Shaping a helical minibinder for a DUF3800 protein

A binder for this site on a DUF3800 domain-containing protein from Thermoproteaceae faces a mixed surface, where nonpolar side chains lie among polar and charged ones. The chemical problem is to shield the greasy parts from water without crowding them or leaving buried polar groups unpaired. Every structure and outcome here is computed rather than measured, with binding judged from models of the complex.

Target sequence: MYKSFVIVFIDESGLKDVCNCVALGAVAFASSRGATYLELGRHLVDNIKRMLRIGGELKWRAVKRRGNPEAVIALIEKAAELRYTAFHYKTPEGFLRELEELARDAALAVLDNQLLHGDLRPGFRYVERDSRRTPGIQLADVVAGYYRERLCGGRRVML

Starting binder sequence: SLEETLDELQAQQAATRAAIRVNEGFIDFGQVFFGSRIKKNAGDKKLVKKLKKEKKDNKKDGQAKQKALKKRNAELTAAIAATKAAIAAQ

A model of the two together, with the target as the first chain:
Amino acid sequence: MYKSFVIVFIDESGLKDVCNCVALGAVAFASSRGATYLELGRHLVDNIKRMLRIGGELKWRAVKRRGNPEAVIALIEKAAELRYTAFHYKTPEGFLRELEELARDAALAVLDNQLLHGDLRPGFRYVERDSRRTPGIQLADVVAGYYRERLCGGRRVML
Amino acid sequence: SLEETLDELQAQQAATRAAIRVNEGFIDFGQVFFGSRIKKNAGDKKLVKKLKKEKKDNKKDGQAKQKALKKRNAELTAAIAATKAAIAAQ
Repeated sequence: MYKSFVIVFIDESGLKDVCNCVALGAVAFASSRGATYLELGRHLVDNIKRMLRIGGELKWRAVKRRGNPEAVIALIEKAAELRYTAFHYKTPEGFLRELEELARDAALAVLDNQLLHGDLRPGFRYVERDSRRTPGIQLADVVAGYYRERLCGGRRVML
Repeated sequence: SLEETLDELQAQQAATRAAIRVNEGFIDFGQVFFGSRIKKNAGDKKLVKKLKKEKKDNKKDGQAKQKALKKRNAELTAAIAATKAAIAAQ
């Protein structure tokens, strides 16, 4: 089985903030037989948590607090394709366009439960999952948070 | 069937090659992580000694795992070649 078996995990950063600069972060895996999407990235998450001594869910805030965020991103990139975007939220249609780009070749997109707001309905195949039980979404959270800080926080060029 | 066996072996090899890349990343990450903590705690000689040991052990453990993964990859390459030859002989 070849390239058409891509699973993409997506989360956001900043959607509920007063600031209207939002980032979407994603990790895309080439799926293999014998692995469900619920187990994709589990070894990576478990090892990052062990090394950084994170007791709970892997999140950007915990990575940032523990240091070496660039090394964590580089490690994730060894296991998955990173995808990200930052944009000024203006309309639901614009948000969906950005989301569709991140999911562009997914056989299945796995979205954080709180990613789709209002009546948003993507045209691609997806499921919604709780990040606490989904390692891929935890990795996506780290990606979204990292790139939001680089592309939104403290940067006037994003305006 | 032999075709199903080939598909399974190819999937296992793709997974093994991915594990090689990830393990390489863990080795590199561990060197950066422990190195950074050693610098931050330079005034605490006991802690620096412990961190240097952890850094060395992490590298040693990672390299051993890497060797095992590369051996597995080579075994899969041979099995795939043998299976392809058997298919061609049908």

Each mutant is made from, and compared with, the template, meaning the best design so far. All replacements are in the binder. In the starting template, the binder's first helix places R21 and V22 against target K78 and A79, while its F26, F29 and F33 lie on the target's helices.

What happens with E24→R/F29→G, both in the first helix?

Result: Predicted binding is reduced. Binder F29 rests among target M51, L52, A71, V72 and L75, whereas E24 only grazes target K78. The mutant cannot be placed reliably. Losing the ring is the likelier cause, though the charge reversal is not tested separately.

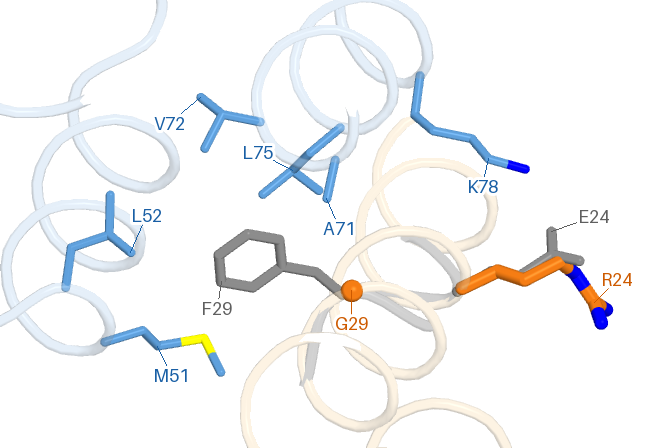
E24→R/F29→G overlaid on the template's pose near target M51, L52, L75 and K78, with old side chains gray, new ones orange and target residues blue. In every panel, a dashed line is a polar contact in that particular model; the text goes by what most predictions agree on, which may be fewer bonds.

How does F33→K, one turn farther along, fare?

Result: It ranks worse. Binder F33 covers target M51 and L52, and with lysine the model finds no dependable binding arrangement. A charged tip probably suits these nonpolar neighbours poorly.

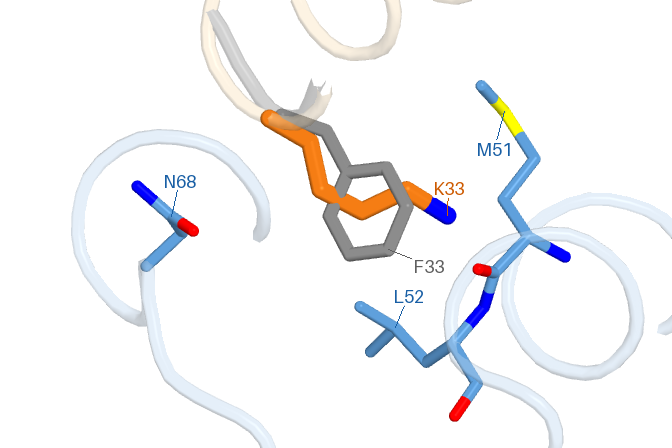
F33→K overlaid on the template's pose beside target M51, L52 and N68.

What does R21→W/G25→Y do in the middle of the first helix?

Result: The modelled interaction gets weaker. In the template, R21 hydrogen-bonds to the backbone of target K78, and G25 lightly touches target L75 and K78. The mutant's placement is uncertain. Tryptophan may forfeit the hydrogen bond, or tyrosine may not fit where glycine sits.

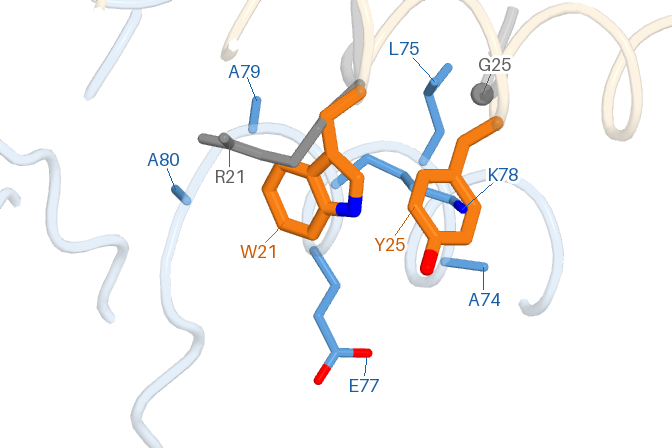
R21→W/G25→Y overlaid on the template's pose near target L75, K78 and A79.

What follows from E24→D/F26→S in the same stretch?

Result: This mutant ranks worse and has no reliable docked position. Serine is small and polar, a poor substitute for a ring lying against target L44, N47 and L75. That may explain the decline, but shortening the acid near target K78 could contribute.

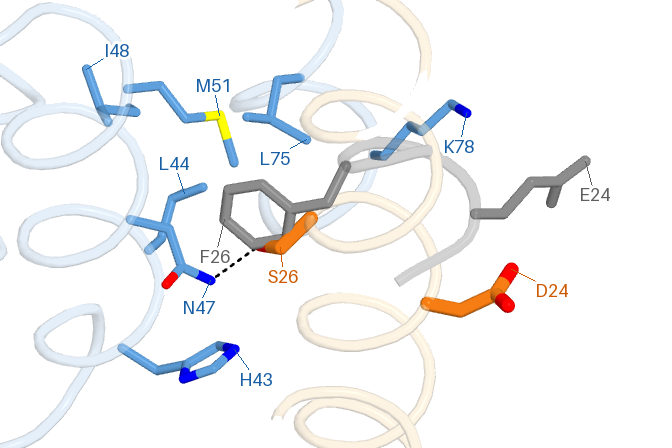
E24→D/F26→S with target L44, N47, L75 and K78.

What if F29→W enlarges the ring facing the target's helices?

Result: Predicted binding is reduced, and the starting design remains the template. No trustworthy complex emerges, so it is only an inference that tryptophan fits poorly where phenylalanine meets target M51, L52, A71, V72 and L75.

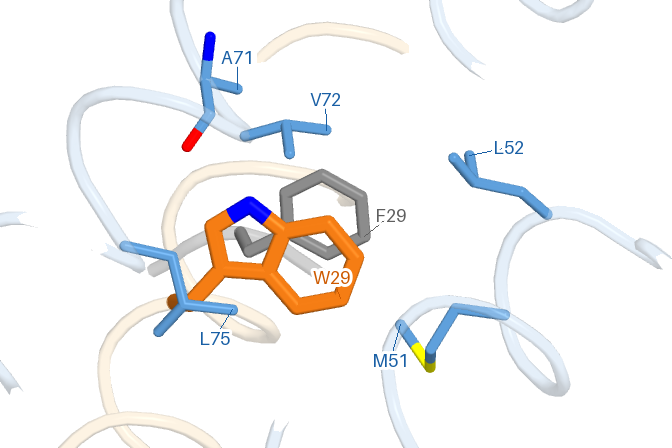
F29→W with target M51, L52, A71, V72 and L75.

How does F26→L, one turn earlier, compare?

Result: Predicted binding is greatly improved, and this mutant becomes the template. Leucine keeps contact with target N47 and L75 while giving up L44. Elsewhere, binder D7 now meets target Y2. A smaller side chain that is still nonpolar may let the whole helix settle more comfortably.

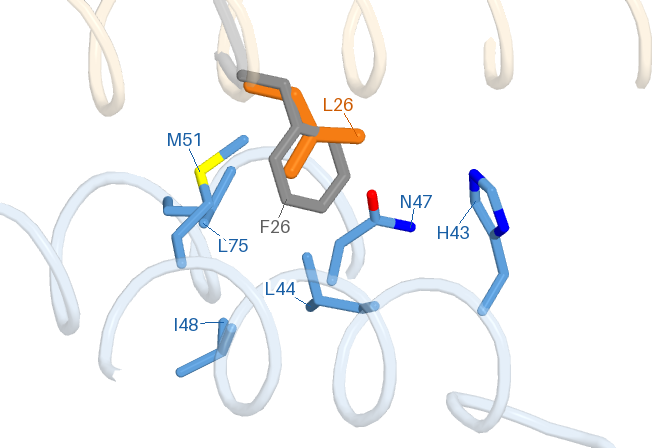
F26→L with target H43, L44, N47 and L75.

What comes of Q12→I/A14→F, nearer the start of the first helix?

Result: The modelled interaction gets stronger, and both replacements are carried forward. Where alanine only brushes target Y2, F14 lies against target Y2, S4, A30 and S32, although binder D7 loses its contact with Y2. Position 12 has no consistent partner before or after. The new ring is the plausible contributor, but this pair does not separate the two effects.

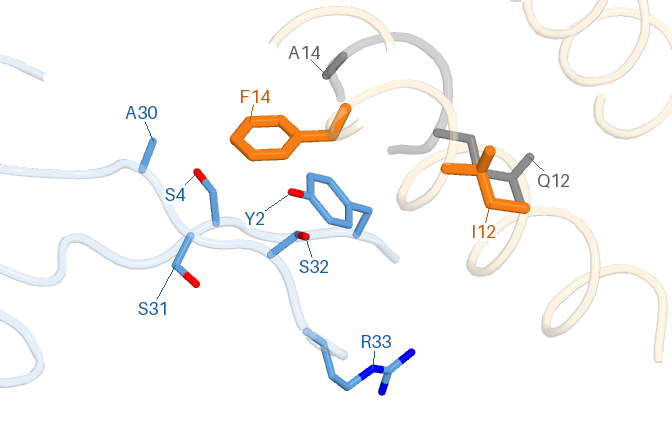
Q12→I/A14→F with target Y2, S4, A30 and S32.

What is the effect of E75→I in the second helix?

Result: Predicted binding is essentially unchanged, so the template stays. Neither glutamate nor isoleucine keeps contact with the target from here, which probably explains the indifference.

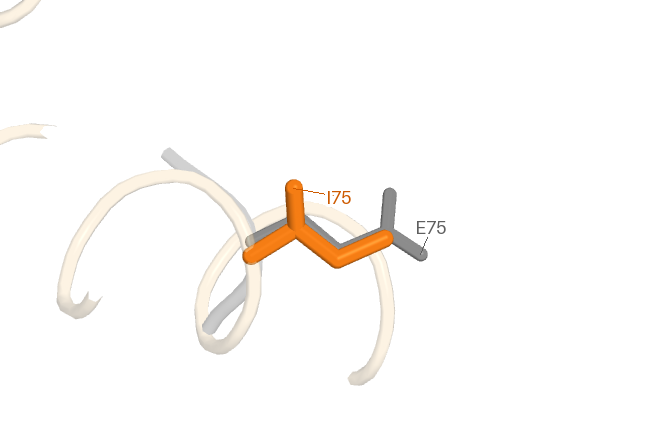
E75→I, with no target residue near enough to draw.

What happens when A15→D adds an acid to the first helix?

Result: The mutant ranks better and takes over as template. Alanine has no steady partner, while aspartate hydrogen-bonds to target S32. Its short carboxylate side chain appears well suited to this polar loop.

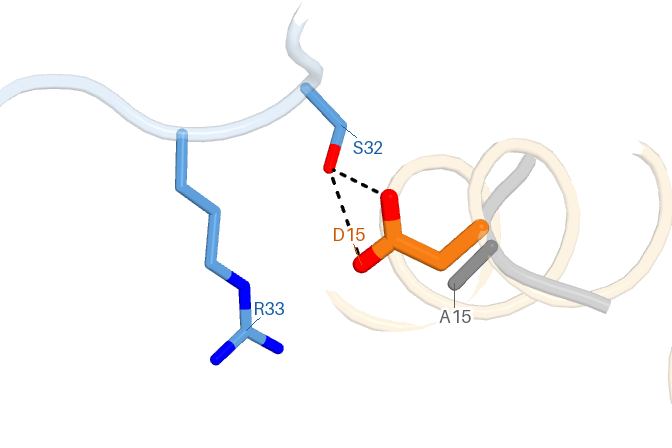
A15→D with target S32 and R33.

How does F29→W behave in this template?

Result: The modelled interaction gets much weaker. Tryptophan keeps target M51, V72 and L75, adds I48 and L52, and loses A71. Binder V32 also leaves target A71, while binder E54 gains a salt bridge to target R53. The larger ring may shift the helix out of its seat, and the added contacts evidently do not compensate.

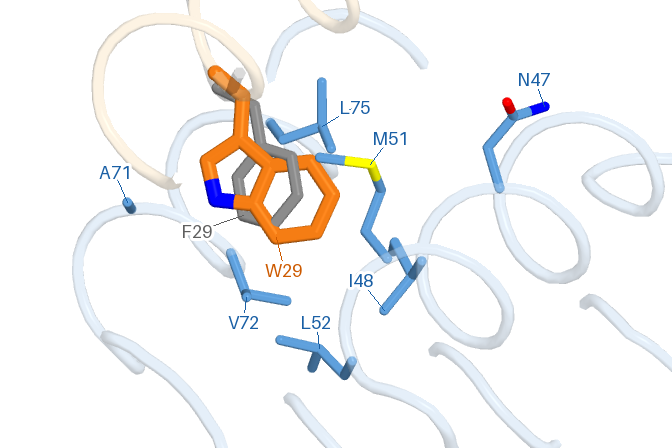
F29→W with target I48, M51, L52, A71 and L75.

What does L26→F, restoring the starting residue, do?

Result: It ranks worse, so leucine stays. Phenylalanine regains target L44 alongside N47 and L75, so lost contacts do not account for the drop. Leucine is now preferred in two backgrounds, which suggests that its shape fits better.

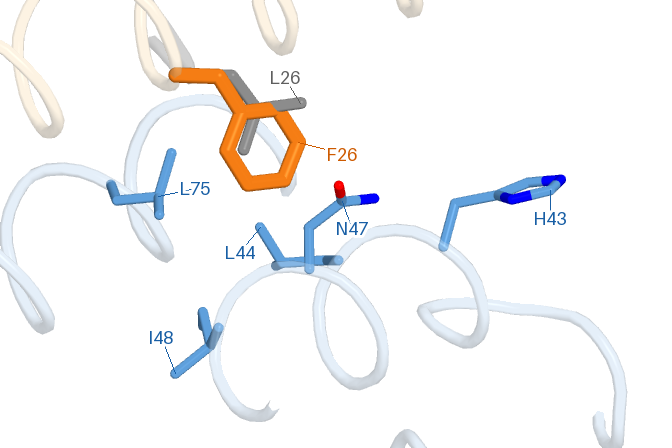
L26→F with target L44, N47 and L75.

And F14→V, opposite the start of the target chain?

Result: Predicted binding is sharply reduced. Valine still reaches target Y2 and S32 but loses S4, A30 and S31, and binder V32 comes away from target A71. This single replacement shows that F14 matters in the model, probably because its broad ring spans a surface that valine cannot.

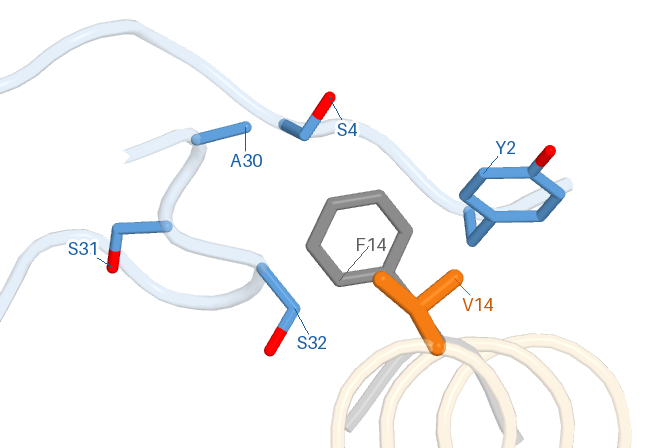
F14→V with target Y2, S4, A30, S31 and S32.

Where does F34→L, late in the first helix, rank?

Result: It ranks about level with the template and is not kept. Either side chain rests on target M51. Binder L26 gains target H43 while binder V32 loses target A71. An aromatic ring seems unnecessary at this position.

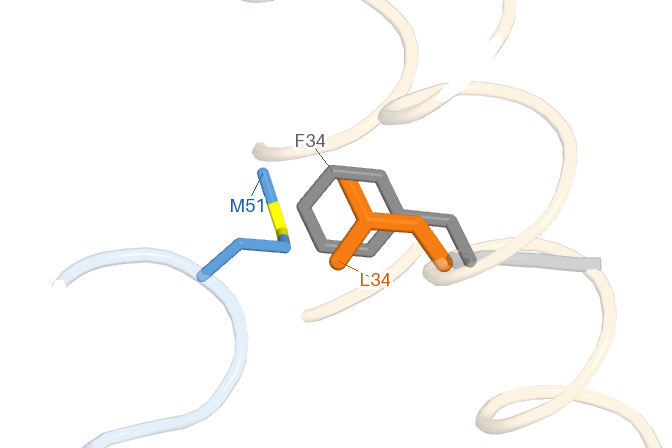
F34→L beside target M51.

What about F33→V, next door?

Result: Predicted binding is improved, making this the new template. Valine keeps target L52 and releases M51. Elsewhere, binder D15 forms a salt bridge with target R33, and binder L26 and F29 reach target H43 and I48, respectively. These scattered gains suggest that a compact residue, nonpolar unlike the earlier lysine, lets the helix sit more snugly.

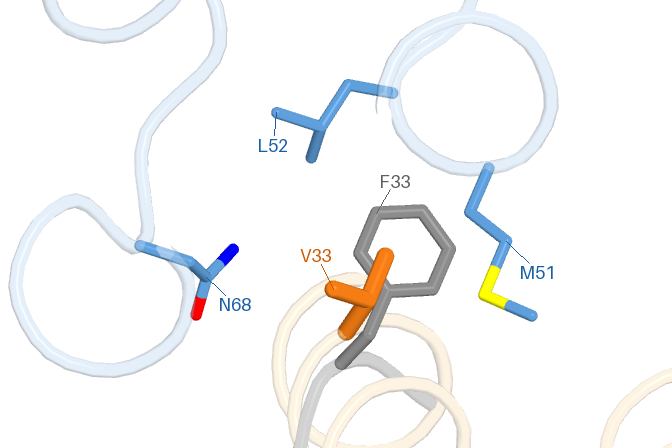
F33→V with target M51, L52 and N68.

How does D7→P/K65→V, with a replacement in each of the first two helices, turn out?

Result: The modelled interaction holds about steady, and neither replacement is adopted. Aspartate only skims target M1 and Y2, whereas proline rests on M1. Valine gives up lysine's faint touch on target H43. Both positions appear peripheral, though opposing effects could cancel.

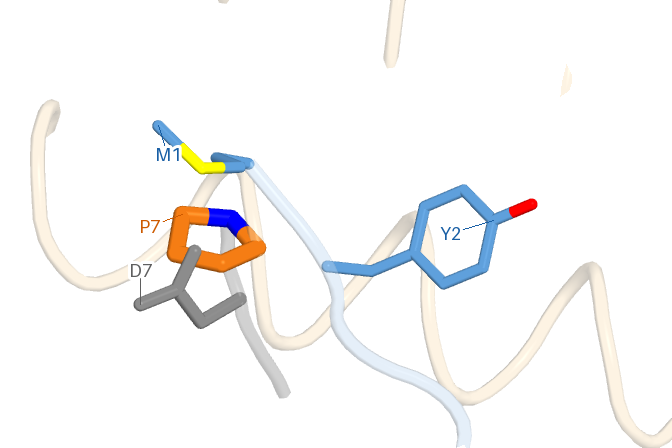
D7→P with target M1 and Y2.

What does S36→Q do toward the end of the first helix?

Result: Predicted binding is about the same, and the template stands. Glutamine, like serine, only grazes target N68. The salt bridge between binder D15 and target R33 disappears, hinting that the ranking does not depend heavily on it.

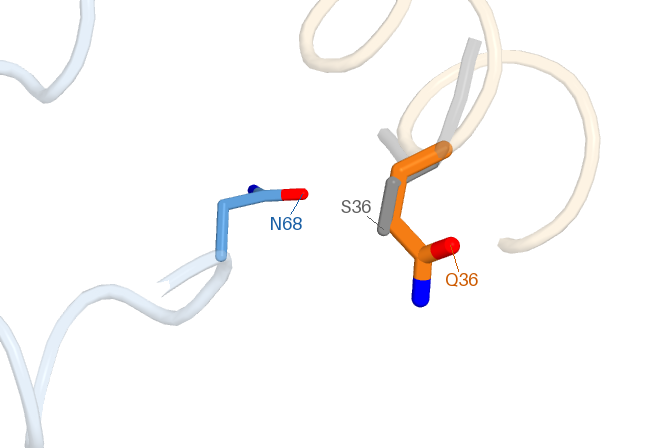
S36→Q beside target N68.

What happens with A11→L/V33→G, far apart on the first helix?

Result: The mutant ranks worse and is set aside. Leucine adds target S32 to alanine's contact with Y2. Glycine loses valine's hold on target L52 and merely brushes M51 and N68. Binder F29 also loses target L52, and binder R37 loses its hydrogen bond to the backbone of target M51. Glycine, which lacks a side chain and tends to destabilize helices, is the likelier cause, but neither replacement is tested alone.

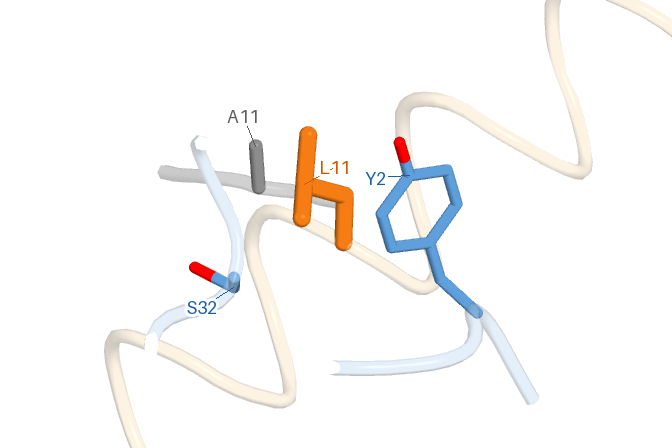
A11→L with target Y2 and S32.

The best design overall carries Q12→I/A14→F/A15→D/F26→L/F33→V. It ranks far better than the start, and its interface is predicted with confidence.

Final binder sequence: SLEETLDELQAIQFDTRAAIRVNEGLIDFGQVVFGSRIKKNAGDKKLVKKLKKEKKDNKKDGQAKQKALKKRNAELTAAIAATKAAIAAQ

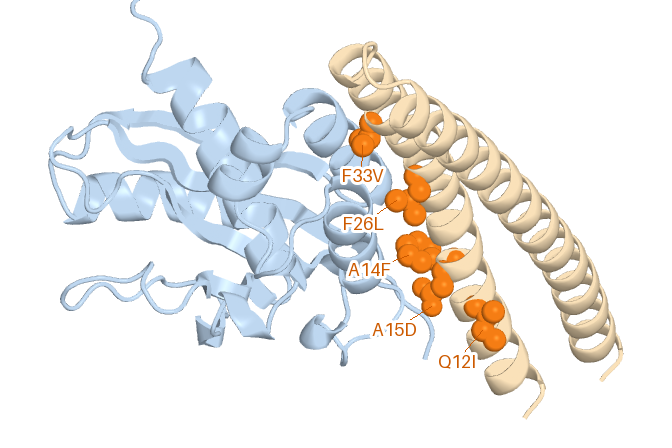
The whole final complex, with the target pale blue, the binder pale orange and side chains that differ from the start as orange spheres.

For this target, the predictions favor a helix with two aromatic anchors. Binder F14 spreads over target Y2, S4, A30 and S32, and binder F29 sits among target I48, M51, L52, A71, V72 and L75. On either side of F29, moderately sized nonpolar residues do best: leucine at 26 against target H43, N47 and L75, and valine at 33 against target L52. An aspartate at 15 suits target S32 and R33.

Other contacts are modelled but not tested individually. Binder Q10 and A11 meet target Y2, binder V22 and V32 meet target A79 and A71, and binder E24 pairs with target K78. Binder R37 hydrogen-bonds to the backbone of target M51, despite lying close to the like charge of target R53.

The predictions argue against valine at binder position 14, tryptophan at 29, phenylalanine at 26, and lysine or phenylalanine at 33. Less directly, paired replacements caution against serine at 26, glycine at 29 or 33, and large aromatics at 21 and 25 together. The favored side chain is the one that matches the local space and polarity, even when a larger one touches more of the target.